Target, a DUF4406 domain-containing protein: MKIYISGKISGTDLTETRKRFAAVAKVMKRLGVEPVNPLENGLSEHDSWEAHMLKDIADLLQCKAIYMLQGWQESKGARIEYYIATKKRMPIMYEVEQAMISENE

Starting binder, a nanobody (VHH): QVQLVESGGGLVQPGGSLRLSCVASGFTSGIIFMNWFRQAPGKEREFVAGVLSDSDFTYYADSVKGRFTVSRDDAKNTVYLQMNSLKPEDTGVYYCKRDLLERRESLWGQGTQVTVSS

The two are predicted to dock like this:
């Protein structure tokens, strides 16, 4: 089972963002799921946003489900991925915000 | 069989505007990206702007944000590129590209020349 990891990449600290995506992928592998991490798709910063998006959507279309990281709503790329997942009736899963629970108490 | 035909290019002064059209012959359904690329003399072809068909999602290269707008007319199978505040750096041949991702199919138009010169 392939699950696509979707979240905000552009406009972030890429070092921390790579760590965050890699950590999610590591948990998925331990659970017996094949993660699809868009930060490991073979493209570089020399490739256009469009080239990244086309590759990412091609990879998403090969997945059984999409996993939305916290903050995905602030990313045009992640919102497009969400839209496509909805159109294809792909299962959509969401990262749970732990800090929000602590703040409200 | 789909063909893409660009039009609307021409010679314009800096600060001017042009509207490019890309007309697709034939209809294809699916997840379709309609993109504009440009190629300046002696340079590689570069992404400019695009739209996910049947949606409001548009996206732009940093060099054109705020100056260029992509739109579409589905009844005419046409995608437009409105280019405002044109600069000499915008000079080049502009190409329309259609990507149908479900079938890994790409199609290019033949291009239309845009020249921005005083």

The site is mostly helical. The target's Trp49, Met53, Leu54, Ile57, Ile80, Tyr83 and Ile84 offer a hydrophobic surface, accompanied by the charged Glu50, Lys76, Arg79, Lys87 and Lys88. The nanobody meets it with all three CDR loops and part of its framework. Residues are numbered sequentially along each chain, not by an antibody scheme.

All structures, and all verdicts on whether a substitution strengthens, weakens or maintains binding, are computed rather than measured.

## Mutant 1: Y59I

Q: Tyr59, in the binder's CDR2, rests against the target's Trp49. What happens when it becomes isoleucine?

A: Predicted binding is greatly reduced, and the starting design stays. The mutant cannot be placed reliably on the target. Isoleucine is hydrophobic too, but probably lacks the reach and flat face that suit a tryptophan neighbour.

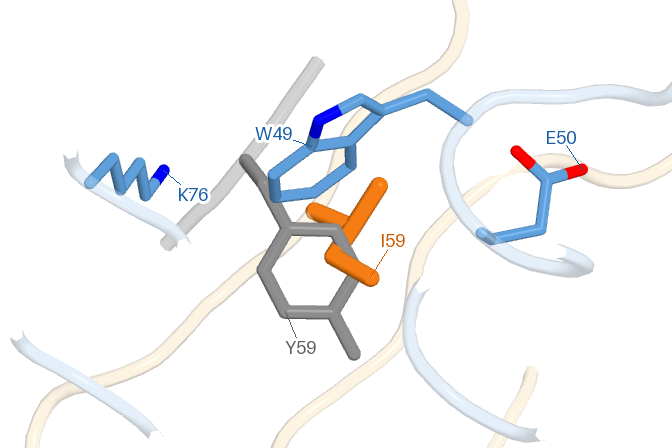
Y59I near the target's Trp49, Glu50 and Lys76, with the old side chain gray, the new one orange and target residues blue. In every panel, a dashed line is a polar contact in that particular model; the discussion ignores those that don't recur across predictions.

## Mutant 2: S55F

Q: Ser55 in CDR2 lies against the target's Tyr83. How does phenylalanine fare beside that ring?

A: The substitution is predicted to be severely damaging and is dropped. No dependable binding arrangement emerges. Aromatic rings can stack, but only given room, and this part of the loop may have little.

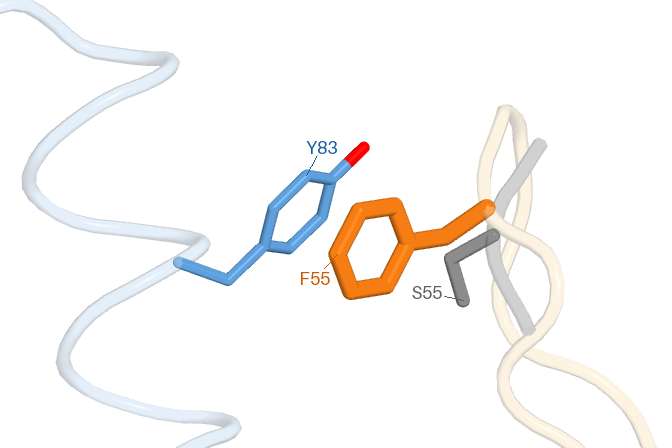
S55F beside the target's Tyr83.

## Mutant 3: F57S

Q: CDR2's Phe57 touches the target's Arg79, Ile80 and Tyr83. What does a serine do here?

A: Predicted binding falls far below that of the starting design, so Phe57 stays. The binder's placement becomes uncertain. Small, polar serine presumably leaves bare the nonpolar surface that the ring covers.

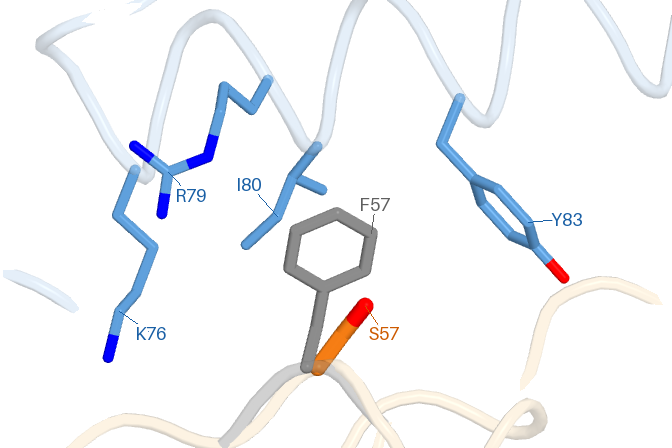
F57S, laid onto the earlier design's pose, with the target's Lys76, Arg79, Ile80 and Tyr83.

## Mutant 4: I31S

Q: Ile31 in CDR1 contacts the target's Ile84. What follows from exchanging it for serine?

A: I31S is predicted to be highly damaging and is not kept. The modelled complex is too uncertain to read. A likely cost is the loss of a hydrophobic pairing in which two isoleucines shield each other from water.

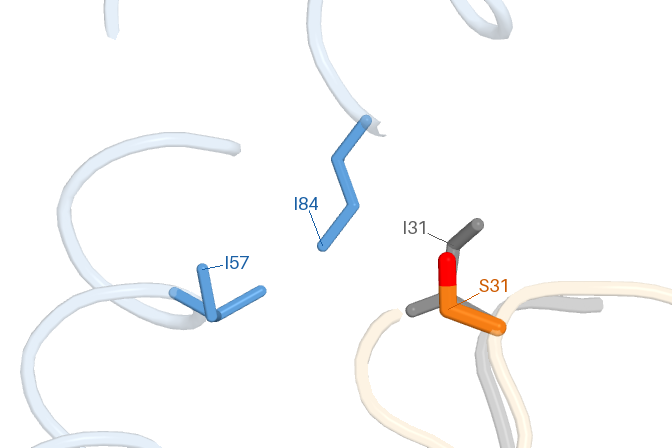
I31S, laid onto the earlier design's pose, with the target's Ile57 and Ile84.

## Mutant 5: N35D

Q: Asn35 in CDR1 only grazes the target's Glu50 and Leu54. What is the effect of the similarly shaped aspartate?

A: Predicted binding is sharply reduced, and Asn35 is retained. The mutant has no trustworthy bound position. Charge is the probable cause, since the new carboxylate would sit near the target's Glu50, which already has the binder's Asp99 close by.

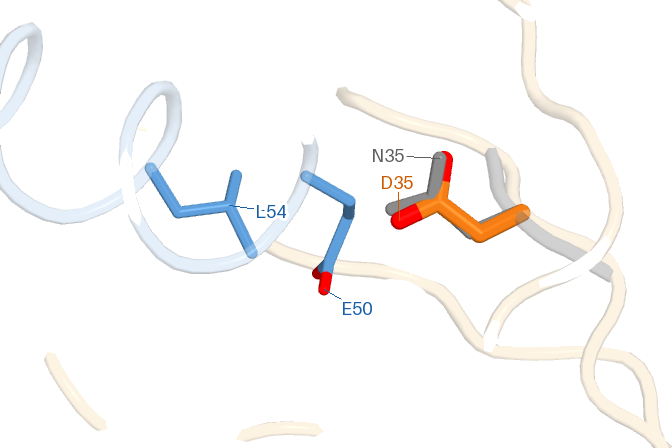
N35D, laid onto the earlier design's pose, with the target's Glu50 and Leu54.

## Mutant 6: S55I

Q: The binder's Ser55, against the target's Tyr83, now becomes isoleucine. How does this compare with the starting design?

A: It is predicted to be very damaging and is discarded. How the mutant would sit is unresolved. Isoleucine branches close to the backbone and may crowd the loop, while also giving up serine's hydroxyl.

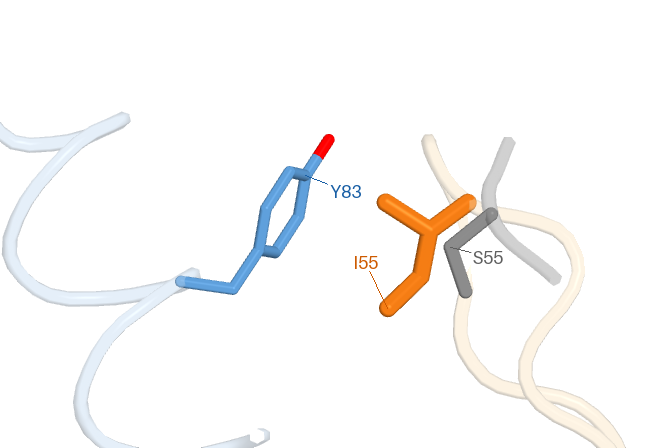
S55I beside the target's Tyr83.

## Mutant 7: S55K

Q: Lysine is long, flexible and charged. What does it do in place of the binder's Ser55, next to the target's Tyr83?

A: Predicted binding is again greatly reduced, with no reliable model of the complex, and serine stays. Three chemically different replacements are all larger than serine, which suggests that space or loop shape limits this position.

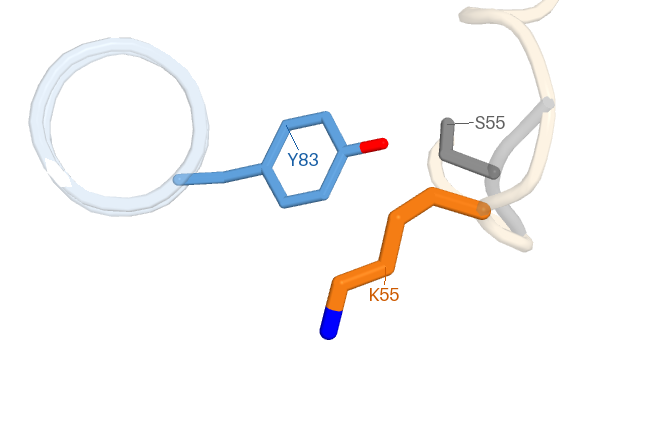
S55K beside the target's Tyr83.

## Mutant 8: R104F

Q: Arg104 in CDR3 makes only glancing contact with the target's Gln62. What happens with phenylalanine there?

A: R104F is predicted to be damaging, though less so than the preceding substitutions, and is set aside. The binder's position is poorly defined. Losing a polar group near the glutamine may matter, but so faint a contact explains little.

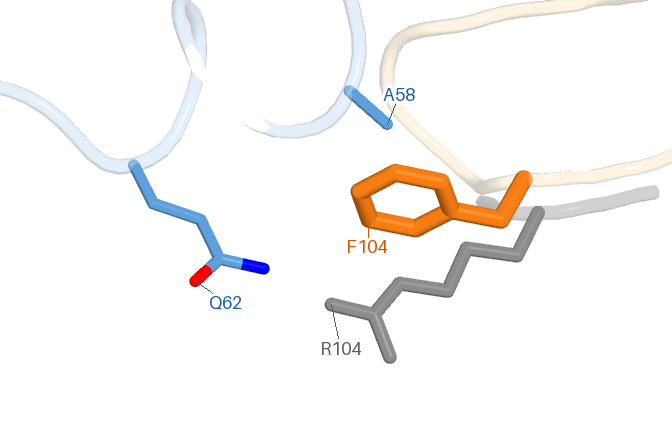
R104F with the target's Ala58 and Gln62.

## Mutant 9: F33E

Q: CDR1's Phe33 sits on the target's Met53, Leu54 and Ile57. How does glutamate fare in its place?

A: Predicted binding drops steeply, and the starting design remains the best design so far. No convincing complex is found. Burying a carboxylate among these nonpolar side chains would probably strip it of water without supplying a partner for its charge.

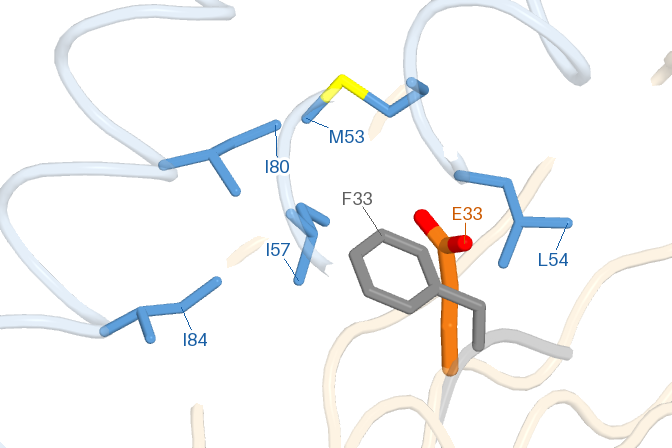
F33E with the target's Met53, Leu54, Ile57, Ile80 and Ile84.

## Mutant 10: L101M

Q: Leu101 in CDR3 lies against the target's Leu54 and Ile57. What is the effect of methionine?

A: Predicted binding is greatly improved, and this mutant becomes the best design so far, so later mutants are made from it. Met101 keeps both contacts and also reaches the target's Ala58. Its longer, unbranched side chain probably follows the helix surface more closely while remaining hydrophobic.

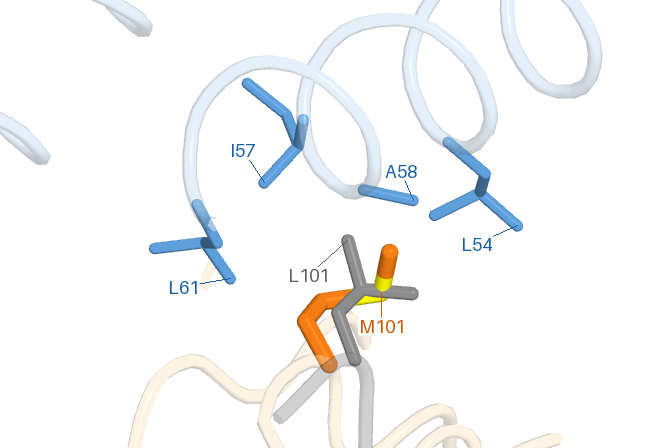
L101M with the target's Leu54, Ile57, Ala58 and Leu61.

## Mutant 11: M101W

Q: The binder's Met101 now covers the target's Leu54, Ile57 and Ala58. What does the larger tryptophan do?

A: M101W is predicted to be severely damaging, so methionine is kept. The mutant cannot be positioned with confidence. Together with the leucine result, this suggests that the patch suits a slim, adaptable side chain and cannot accommodate a broad, rigid ring system.

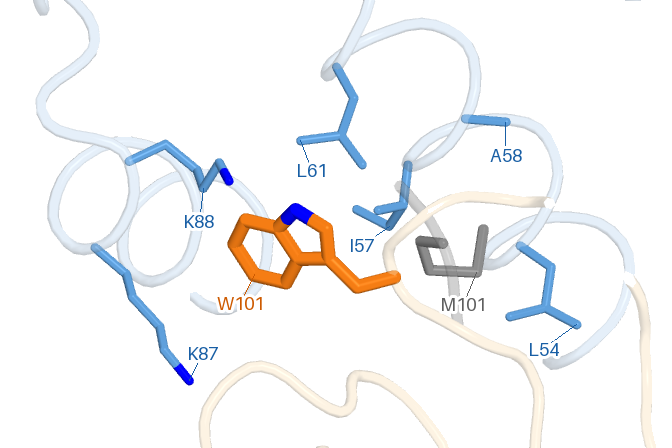
M101W, laid onto the earlier design's pose, with the target's Leu54, Ile57, Ala58, Leu61, Lys87 and Lys88.

## Mutant 12: S106E

Q: Ser106 in CDR3 has no lasting contact with the target. What follows when it becomes glutamate?

A: Predicted binding is essentially unchanged, and the substitution is not carried forward. Glu106 also makes no consistent contact with the target, so its charge can presumably stay in water at little cost or benefit.

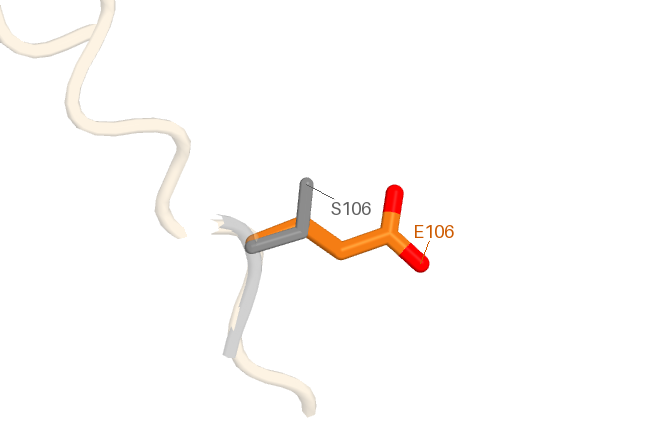
S106E, with no target residue close enough to be drawn.

## Mutant 13: T58K

Q: Thr58 in CDR2 forms a backbone hydrogen bond with the target's Lys76. How does lysine fare at this position?

A: Predicted binding is far lower than for the best design so far, which keeps Thr58. The bound arrangement is uncertain. A backbone bond can in principle survive a side-chain change, but lysine may shift the local backbone or be repelled by the target's Lys76.

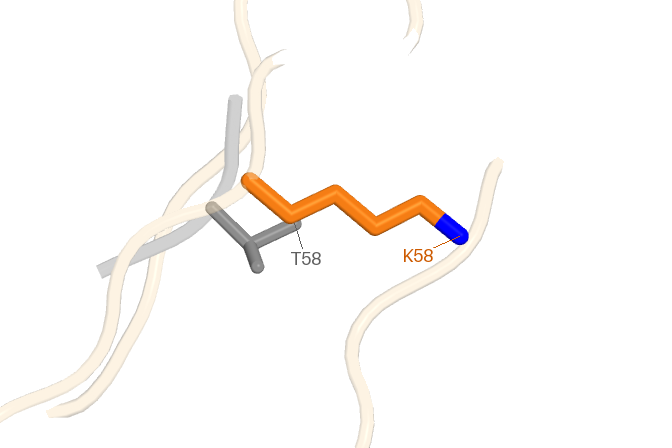
T58K, with no target residue near enough to be drawn.

## Mutant 14: L52D

Q: CDR2's Leu52 nestles against the target's Tyr83 and Ile84. What happens with aspartate?

A: The substitution is predicted to be damaging and is not adopted. The binder takes up a different pose, in which Asp52 forms a salt bridge with the target's Arg79. That bridge apparently does not repay the lost hydrophobic contacts, a reminder to judge a new interaction together with what it displaces.

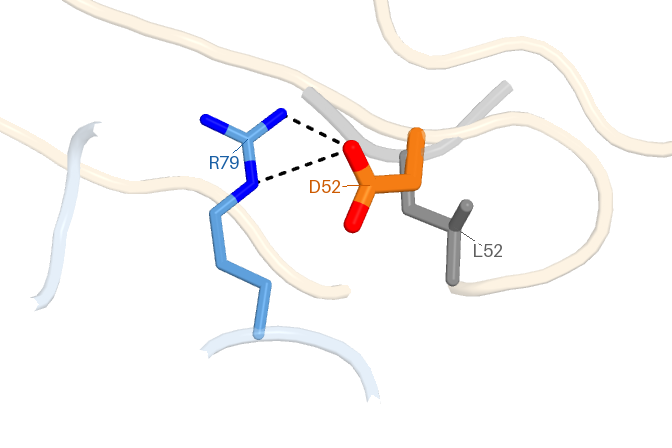
L52D with the target's Arg79, the old binder laid onto the new pose.

## Mutant 15: Y59E

Q: The binder's Tyr59, still against the target's Trp49, is changed to glutamate. What is the result?

A: Predicted binding is strongly reduced, and tyrosine stays. Glu59 still touches the tryptophan, so contact alone is not enough. With both isoleucine and glutamate faring badly, the aromatic ring is probably what counts. The target's nearby Glu50 may also repel the new charge.

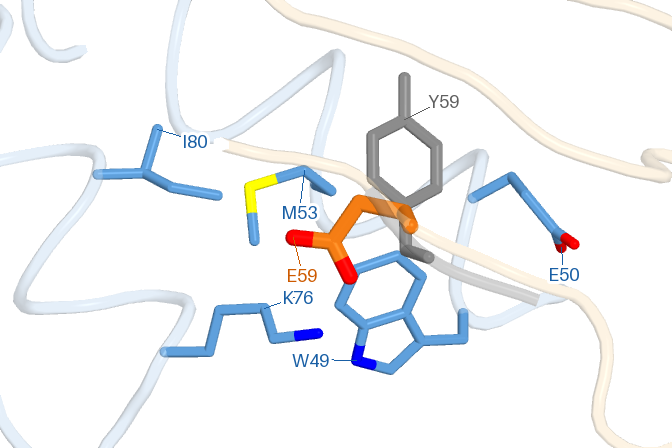
Y59E with the target's Trp49, Glu50, Met53, Lys76 and Ile80.

## Mutant 16: R104Y

Q: The binder's Arg104 just brushes the target's Gln62. What does tyrosine do there?

A: R104Y is predicted to be tolerated, with no clear gain, so Arg104 remains. Tyr104 forms a hydrogen bond to Gln62. Its hydroxyl might explain why it fares better than phenylalanine, but only the tyrosine mutant has Met101, so the comparison is not clean.

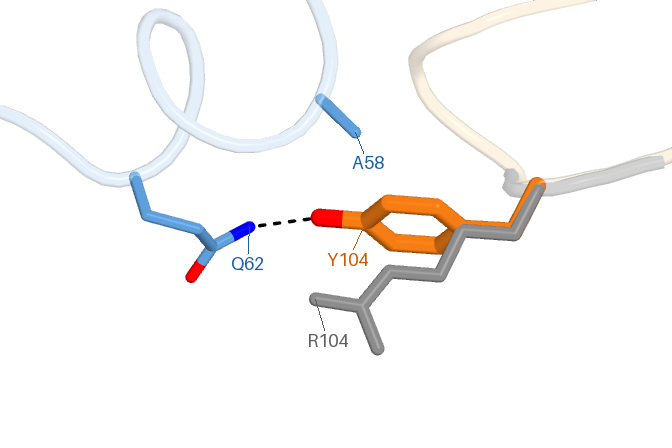
R104Y with the target's Ala58 and Gln62.

## Mutant 17: S53L

Q: Ser53 in CDR2 makes no persistent contact with the target. What follows when it becomes leucine?

A: S53L is predicted to be advantageous and is carried forward. Leu53 has no stable contact with the target either, so the contacts do not explain the gain. One possibility is that it steadies the loop that presents the binder's Leu52 and Asp54.

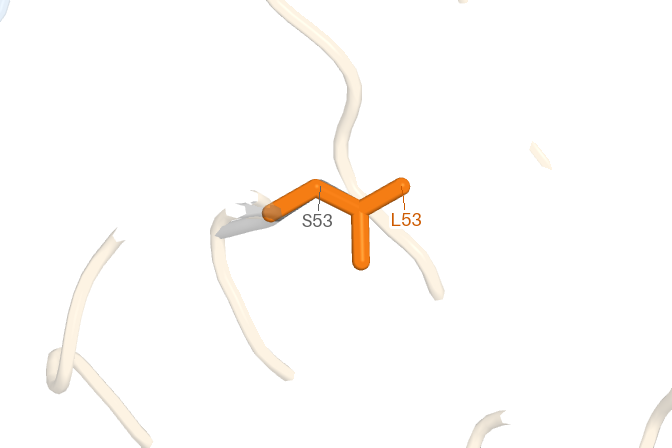
S53L, with no target residue close enough to be drawn.

## The resulting design

The best design overall combines L101M and S53L. Its predicted binding is greatly improved over the start, and its interface is modelled with confidence.

Final sequence: QVQLVESGGGLVQPGGSLRLSCVASGFTSGIIFMNWFRQAPGKEREFVAGVLLDSDFTYYADSVKGRFTVSRDDAKNTVYLQMNSLKPEDTGVYYCKRDLMERRESLWGQGTQVTVSS

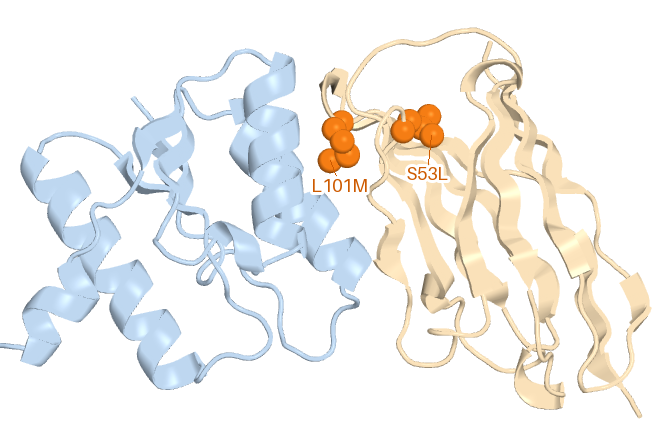
The whole final complex, with the target pale blue, the binder pale orange and the side chains changed by S53L and L101M as orange spheres.

## What this target wants from a binder

The predictions favor well-fitted hydrophobic side chains across the target's helices. The binder's Phe33 covers the target's Met53, Leu54 and Ile57, and its Met101 covers Leu54, Ile57 and Ala58, where methionine is preferred to both leucine and tryptophan. Aromatic rings are also favored at the binder's Phe57, facing the target's Arg79, Ile80 and Tyr83, and at its Tyr59, facing Trp49. The binder's Ile31 and Leu52 supply aliphatic contacts around the target's Ile84.

Polar contacts complete the modelled interface. The binder's Asp54, Lys97 and Glu102 form salt bridges with the target's Lys87, Glu50 and Lys88, respectively, though no mutant tests them. Backbone hydrogen bonds link the binder's Asp54 and Thr58 to the target's Tyr83 and Lys76. In CDR2, the predictions favor a small serine at position 55, threonine over lysine at 58 and leucine over serine at 53. In CDR3, tyrosine at 104 and glutamate at 106 are predicted to be tolerated, while phenylalanine at 104 is disfavored in the starting design.

The predictions argue against putting small polar or acidic residues in place of the hydrophobic contacts, enlarging the binder's Ser55, or forcing a bulky ring into position 101. They also discourage adding negative charge near the target's Glu50 or positive charge near its Lys76.